Side-chain choices in a minibinder for an archaeal TIGR00295 protein

The site on this archaeal TIGR00295 family protein posed a problem of mixed chemistry. Hydrophobic side chains lay among threonines, charged residues and exposed backbone, and a polar group that is covered without a new partner pays for the water it loses.

Target sequence: MRLSFNESIELLKNAGAHESVINHCLMVSRKSAEIAEKILKNGYKVNVKLCQIGGLLHDIGRAKTHTIFHGVEGAELLKDYPELASIAKRHIGGGITEKEAVIIGLPAEDYQPVTLEEKIVCYADKLVQGEKFADSADDEIKKLSKKLGKNHPSIKRLKKIESELKELMK

Starting minibinder, 73 residues: MTEEEKELYKRIMKEEDEAVELYEKGEFKYSKKKGKKVFEIVEEKGGFKYLMELPLPLRFNYQIFVYEVFVGR

Modelled complex:
């Protein structure tokens, strides 16, 4: 991964991202780096820079679309940076399985976060509430439960990601 | 993806962009209840192929529901 913070900001602007998208990405970048630094300080291997830049670029696809497709479109924009592309396409919800992707119209692939850095960015994205940070994914889980039912697999995946990260941050 | 799958992907993405734009402007009468029901049916019937058989207002409601669940802040 070879993008600086400033180069990443320029990439967002050059792709055509609105100011509100850039501001959201700055918040996710900050939270992702904070989580990664905590985990690193606790003695676990994690790439803090990748989390910072991955958080910053996770929503670059919103320059092309504001729909469910922004992850895949973002990954295409980031195709020269495979780790960043992977973070972008795997950040939606608690991840999207290949079966779910076919149902909702995404290309037939698995979009679940796999690496620690991917999980950190996915989780950090759920903690950003405008200009504030939540302490947990509870509000997001409540919204999803109301829309999909409390036992929907996507909610279980998000809860598992949160539990894993909180254990590492303790 | 096949060429047919690529074309379907682009068509669905463009249609969802239009639906979300109208929704954000208050120019489409979105029903959360209807969106949830269409989502459940599409999930049951095997995905987006069934979606394209629905009338445009139902497709928009579905697409806005997906947006609200996965994307909306």
């Amino acid at each position: 991964m070879r993008l600086s913070f400033n180069e990443s900001i320029e990439l967002l602007k050059n792709a055509g991202a609105h100011e509100s998208v850039i501001n959201h990405c700055l918040m996710v970048s900050r939270k992702s780096a904070e989580i990664a630094e905590k985990i690193l300080k606790n003695g676990y291997k994690v790439n803090v820079k990748l989390c910072q830049i991955g958080g910053l670029l996770h929503d670059i696809g919103r320059a092309k679309t504001h729909t469910i497709f922004h992850g895949v479109e973002g990954a295409e924009l980031l195709k020269d940076y495979p780790e960043l592309a992977s973070i972008a396409k795997r950040h939606i919800g608690g991840g999207i399985t290949e079966k779910e992707a076919v149902i909702i119209g995404l290309p037939a692939e698995d979009y679940q976060p796999v690496t620690l850095e991917e999980k950190i960015v996915c989780y950090a994205d759920k903690l950003v509430q405008g200009e504030k940070f939540a302490d947990s994914a509870d509000d997001e889980i409540k919204k999803l439960s109301k829309k999909l039912g409390k036992n929907h697999p996507s909610i279980k995946r998000l809860k598992k990601i949160e539990s894993e990260l909180k254990e590492l941050m303790k | 993806m096949t060429e047919e799958e690529k074309e379907l992907y682009k068509r669905i993405m463009k249609e969802e962009d239009e639906a979300v734009e109208l929704y954000e402007k208050g120019e489409f009468k979105y029903s959360k209840k209807k969106g949830k029901k269409v989502f459940e049916i599409v999930e049951e019937k095997g995905g987006f192929k069934y979606l394209m058989e629905l009338p445009l207002p139902l497709r928009f409601n579905y697409q806005i529901f997906v947006y609200e669940v996965f994307v909306g802040r």

All structures and binding effects here were computed and would need experimental confirmation.

The binder's first helix lay along target T65 to E73. Its second and fourth helices reached target I103 and K147, the fourth also covering target I68, while the third met target V102 and G105. Each variant was compared with its parent, the best design up to that point.

With F65→V, in the fourth helix, the binder was predicted to bind less readily, and the parent was kept. The phenylalanine had only grazed target K147 and L148, yet the valine variant could not be placed reliably on the target. The ring may have supported the binder's own fold, since such light contact explained little.

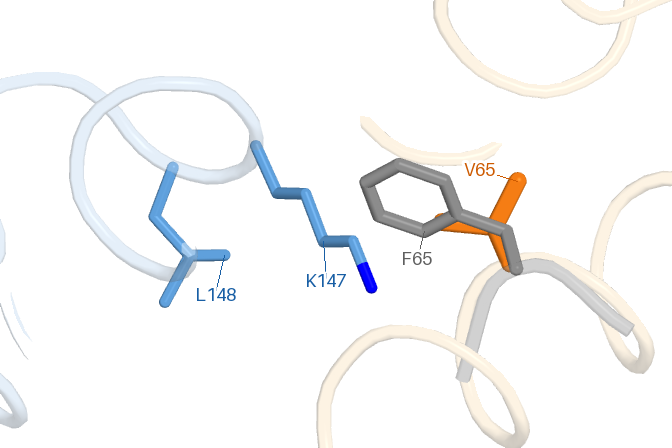
The F65→V swap, with the old side chain in gray, the new in orange, and target K147 and L148 in blue. The close-ups each come from a single predicted structure, whose polar contacts are dashed; the text follows the consensus of the predictions, so the two can differ.

M13→W, in the first helix, gave what was predicted to be a worse binder and was set aside. Methionine had rested against target T65, F69 and E73, whereas tryptophan left the binding arrangement uncertain. A rigid double ring probably fitted this surface less well than a flexible chain.

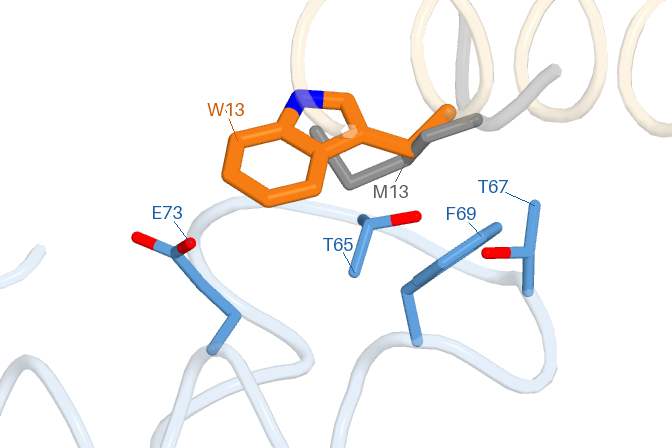
M13→W beside target T65, T67, F69 and E73.

Judged against the parent, the variant combining I12→G and D17→E had a firmer predicted hold, and it became the parent. In the first helix, glycine gave up most of the isoleucine's contact with target F69. The longer glutamate kept the aspartate's hydrogen bond to target T65 and added packing against target T65 and T67. Binder E16 also settled against target I68, and binder F48 against target I104. Neither swap could be credited alone.

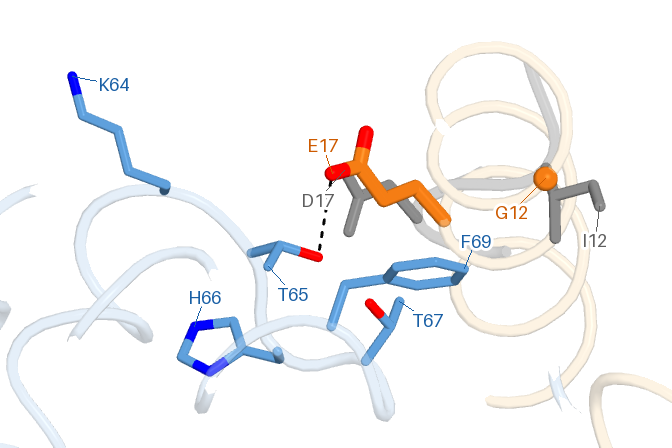
I12→G and D17→E with target K64 through T67 and F69.

For F39→Y, in the second helix, binding was expected to rise, and the swap was carried forward. Both rings lay against target I103, while binder V71 lost contact with target T67. These contacts did not explain the gain, although a hydroxyl might suit a partly exposed position.

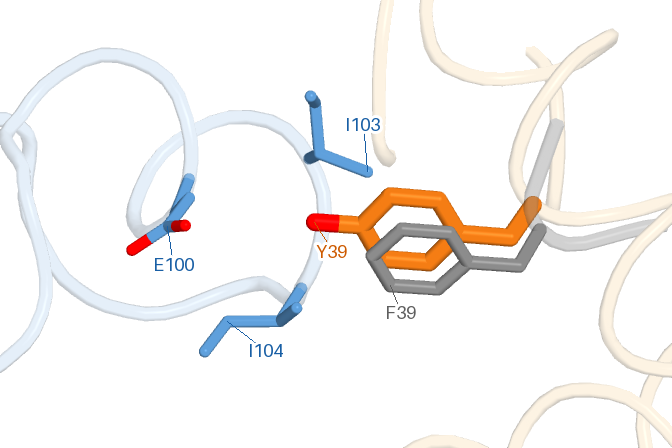
F39→Y near target E100, I103 and I104.

Predicted binding was essentially unchanged by V66→I, so the parent stayed. Either side chain met target I68 and I104 from the fourth helix, apparently with room for the extra carbon. Elsewhere, binder V71 regained target T67 as binder F48 lost target I103.

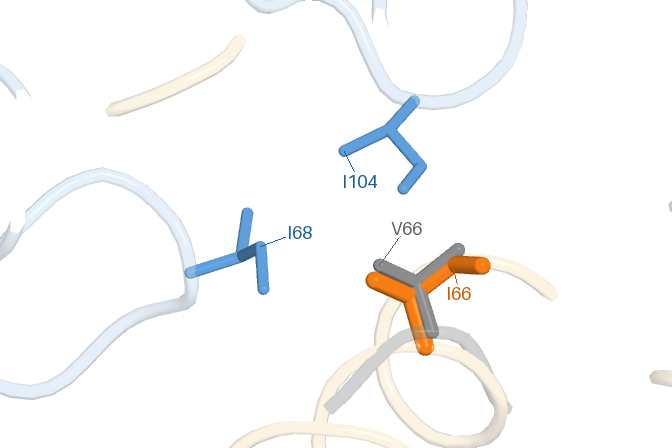
V66→I with target I68 and I104.

Following M13→F, the modelled complex was far less stable, and methionine was retained. Phenylalanine still touched target T65, F69 and E73, but binder E17 no longer packed against target T65. The ring may have disturbed the fit of its neighbour one helical turn away. Touching the same residues evidently did not guarantee an equal fit.

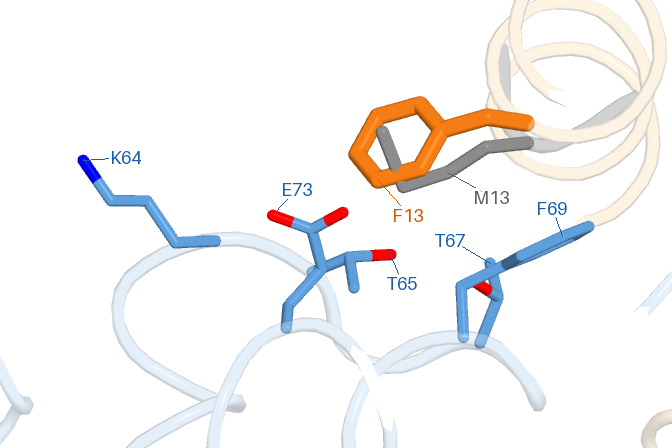
M13→F among target K64, T65, T67, F69 and E73.

Carrying V20→I, the binder was predicted to bind more readily, and this variant became the parent. Valine had made no consistent contact from its place in the first helix, whereas isoleucine reached target T67. The added carbon plausibly closed a small gap beside the threonine, whose methyl group offers some nonpolar surface.

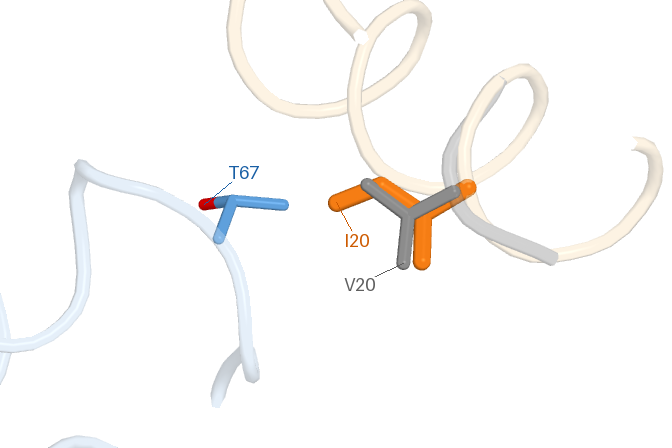
V20→I next to target T67.

F70→R, in the fourth helix, yielded a far worse binder by prediction and was dropped. Phenylalanine had nestled among target I68, I96, E100 and I104, and with arginine no dependable bound structure emerged. Despite the nearby glutamate, this mostly hydrophobic patch seemed to need a large nonpolar partner.

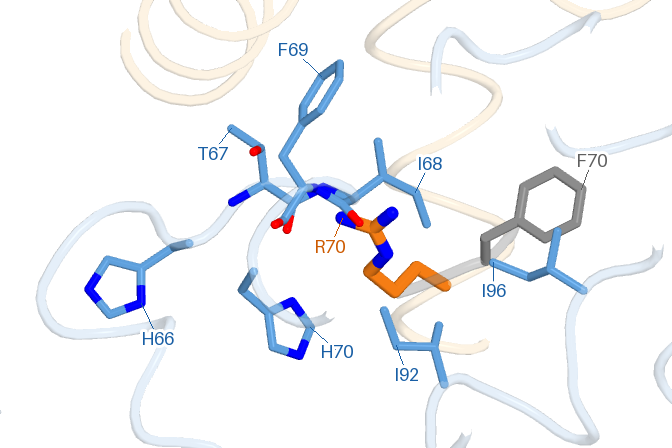
F70→R overlaid on the parent's pose, with target residues including I68, H70, I92 and I96.

Compared with the parent, the K32→R variant had a computed hold neither firmer nor looser, and lysine stayed. From the second helix, lysine had hydrogen-bonded to the backbone of target K146 and leaned on target K147. Arginine only brushed that K147, which also lost its salt bridge to binder E68. These polar links seemed to contribute little on balance.

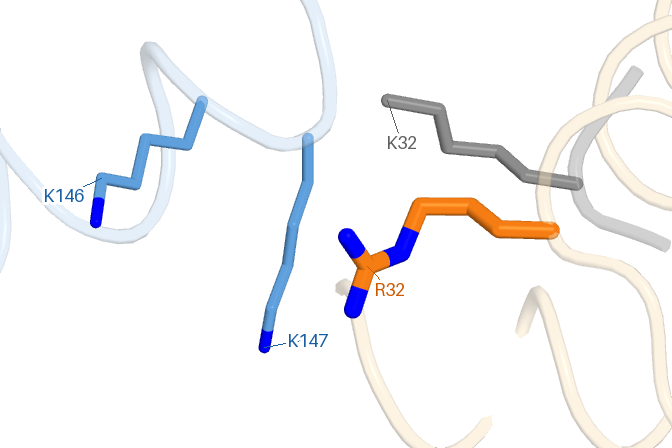
K32→R alongside target K146 and K147.

For E17→T together with E43→M, binding was expected to fall, and neither was kept. The shorter threonine lost the hydrogen bond to target T65 and scarcely reached target T67. Methionine, in the second helix, met target I103 as glutamate had. Binder Y39 nevertheless lost that isoleucine, and binder F48 lost its backbone hydrogen bond with target V102. Either swap, or both, could have been responsible.

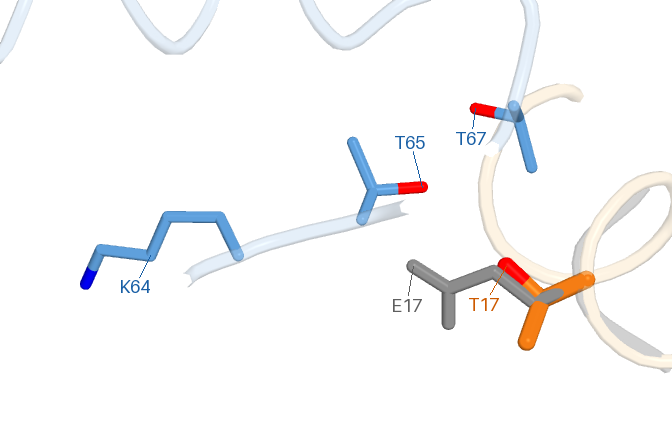
E17→T with target K64, T65 and T67.

In predicted binding, the F70→G variant was severely impaired, and the parent stood. Glycine left no side chain to cover target I68, I96, E100 and I104, and the binder's placement became uncertain. As with arginine, the likely cost was the loss of the ring's hydrophobic packing, here without any added charge to blame.

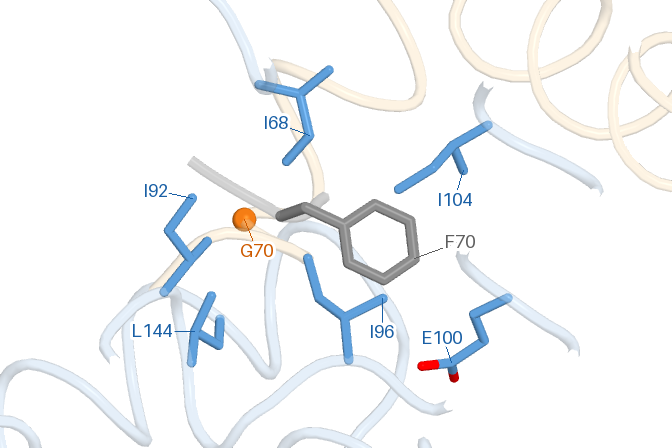
F70→G superimposed on the parent's pose, amid target I68, I92, I96, E100, I104 and L144.

After E43→I, the complex was computed to be far less stable, so glutamate remained. It had lain against target I103, but the isoleucine variant found no convincing position on the target. A hydrophobic neighbour was therefore a poor guide here. Branching near the backbone or loss of charge may have mattered, though the contacts could not say which.

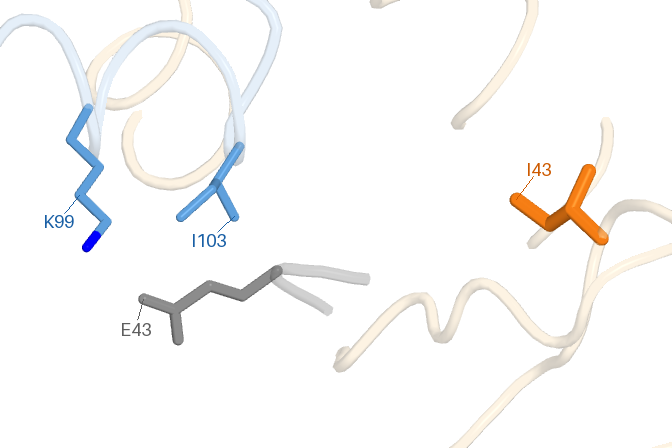
E43→I laid onto the parent's pose, near target K99 and I103.

With K32→W, the binder was predicted to bind much as before, and the swap was not adopted. Tryptophan preserved the packing against target K147 without the hydrogen bond to the backbone of target K146. Together with the arginine variant, this suggested a tolerant position.

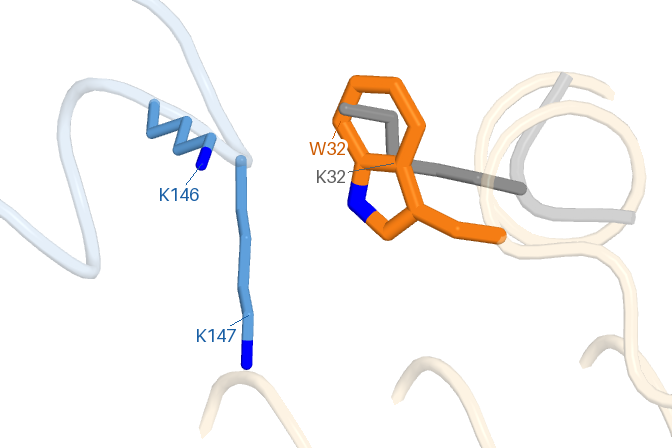
K32→W beside target K146 and K147.

V69→A, in the fourth helix, registered as a neutral change in predicted binding, leaving the parent in place. Alanine still reached target L148, so valine's additional methyl groups appeared dispensable.

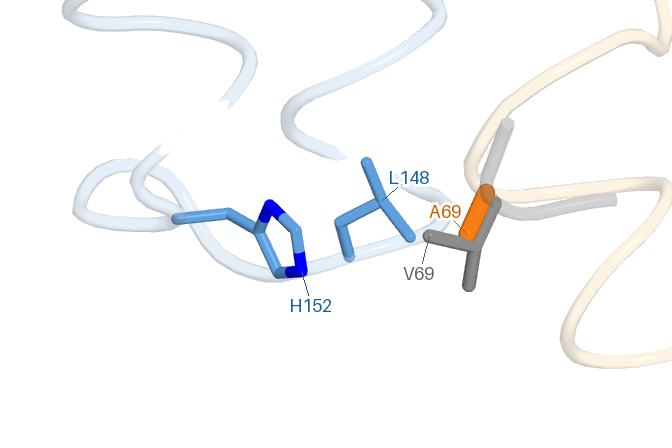
V69→A near target L148 and H152.

Set against the parent, the E68→I variant had a much looser predicted hold and was discarded. The fourth-helix glutamate had both packed against target K147 and formed a salt bridge with it, while isoleucine gave no trustworthy complex. Because K32→R had lost that bridge without evident cost, the bridge alone was an unlikely explanation. Glutamate's overall charge, shape or greater ease in a helix may also have counted.

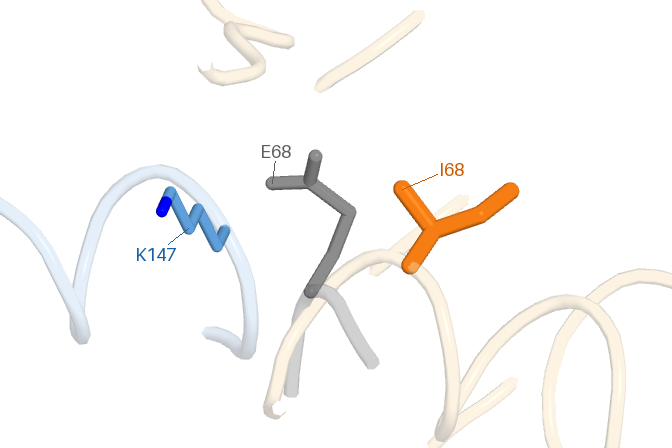
The binder's E68→I swap with target K147.

For Y62→F, also in the fourth helix, binding was expected to rise sharply, and the variant became the parent. Tyrosine had hydrogen-bonded to the backbone of target I103, whereas phenylalanine packed against target I103 and I104. Removing the hydroxyl probably let the ring settle onto the isoleucines and avoided the cost of stripping water from a polar group.

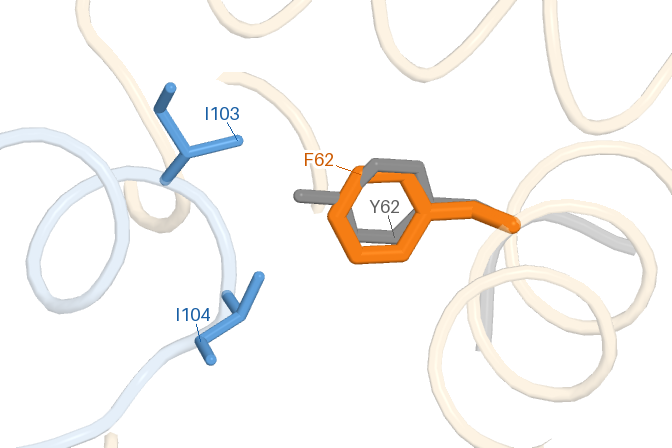
Y62→F with target I103 and I104.

As for M13→I, predicted binding was impaired, and methionine again stayed. Isoleucine kept target F69 but lost target T65 and E73, and binder F48 slipped from target I103. The shorter, branched chain presumably lacked reach. Like the aromatic swaps, it pointed to methionine's combination of length and flexibility.

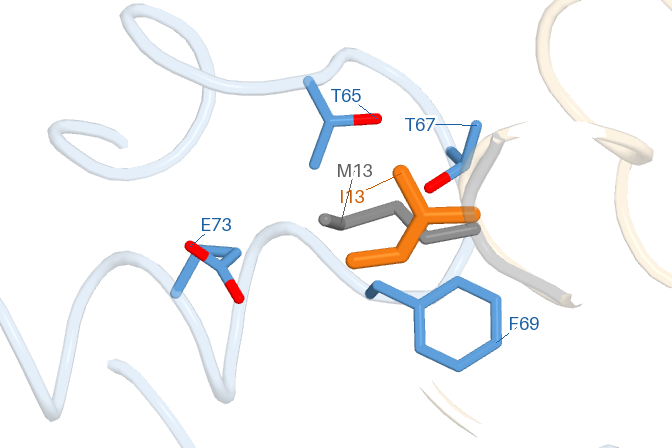
M13→I among target T65, T67, F69 and E73.

The best design overall carried I12→G, D17→E, V20→I, F39→Y and Y62→F. It was predicted to bind far better than the starting design, and its interface was modelled with confidence.

Final sequence: MTEEEKELYKRGMKEEEEAIELYEKGEFKYSKKKGKKVYEIVEEKGGFKYLMELPLPLRFNFQIFVYEVFVGR

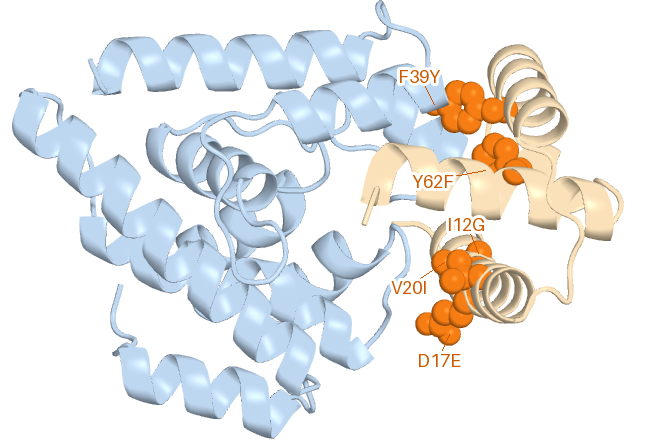
The whole final complex, with the target in pale blue, the binder in pale orange, and side chains that differ from the start as orange spheres.

The predictions favored hydrophobic cover for the target's isoleucines: binder F70 against target I68 and I96, binder F62 against target I103 and I104, and valine or isoleucine at binder position 66. Tyrosine was preferred to phenylalanine at binder position 39, so the value of a hydroxyl depended on its setting. Along the first helix, they favored flexible M13 across target T65, F69 and E73, and binder I20 against target T67. Binder E17 hydrogen-bonded to target T65, though it was favored only in combination with G12. Glutamate was also preferred at binder positions 43 and 68, facing target I103 and K147 respectively.

Binder positions 32 and 69 tolerated the swaps tried. The changes to avoid in the binder, by these predictions, were removing the rings at 65 or 70, putting an aromatic or short branched residue at 13, and replacing glutamate with isoleucine at 43 or 68.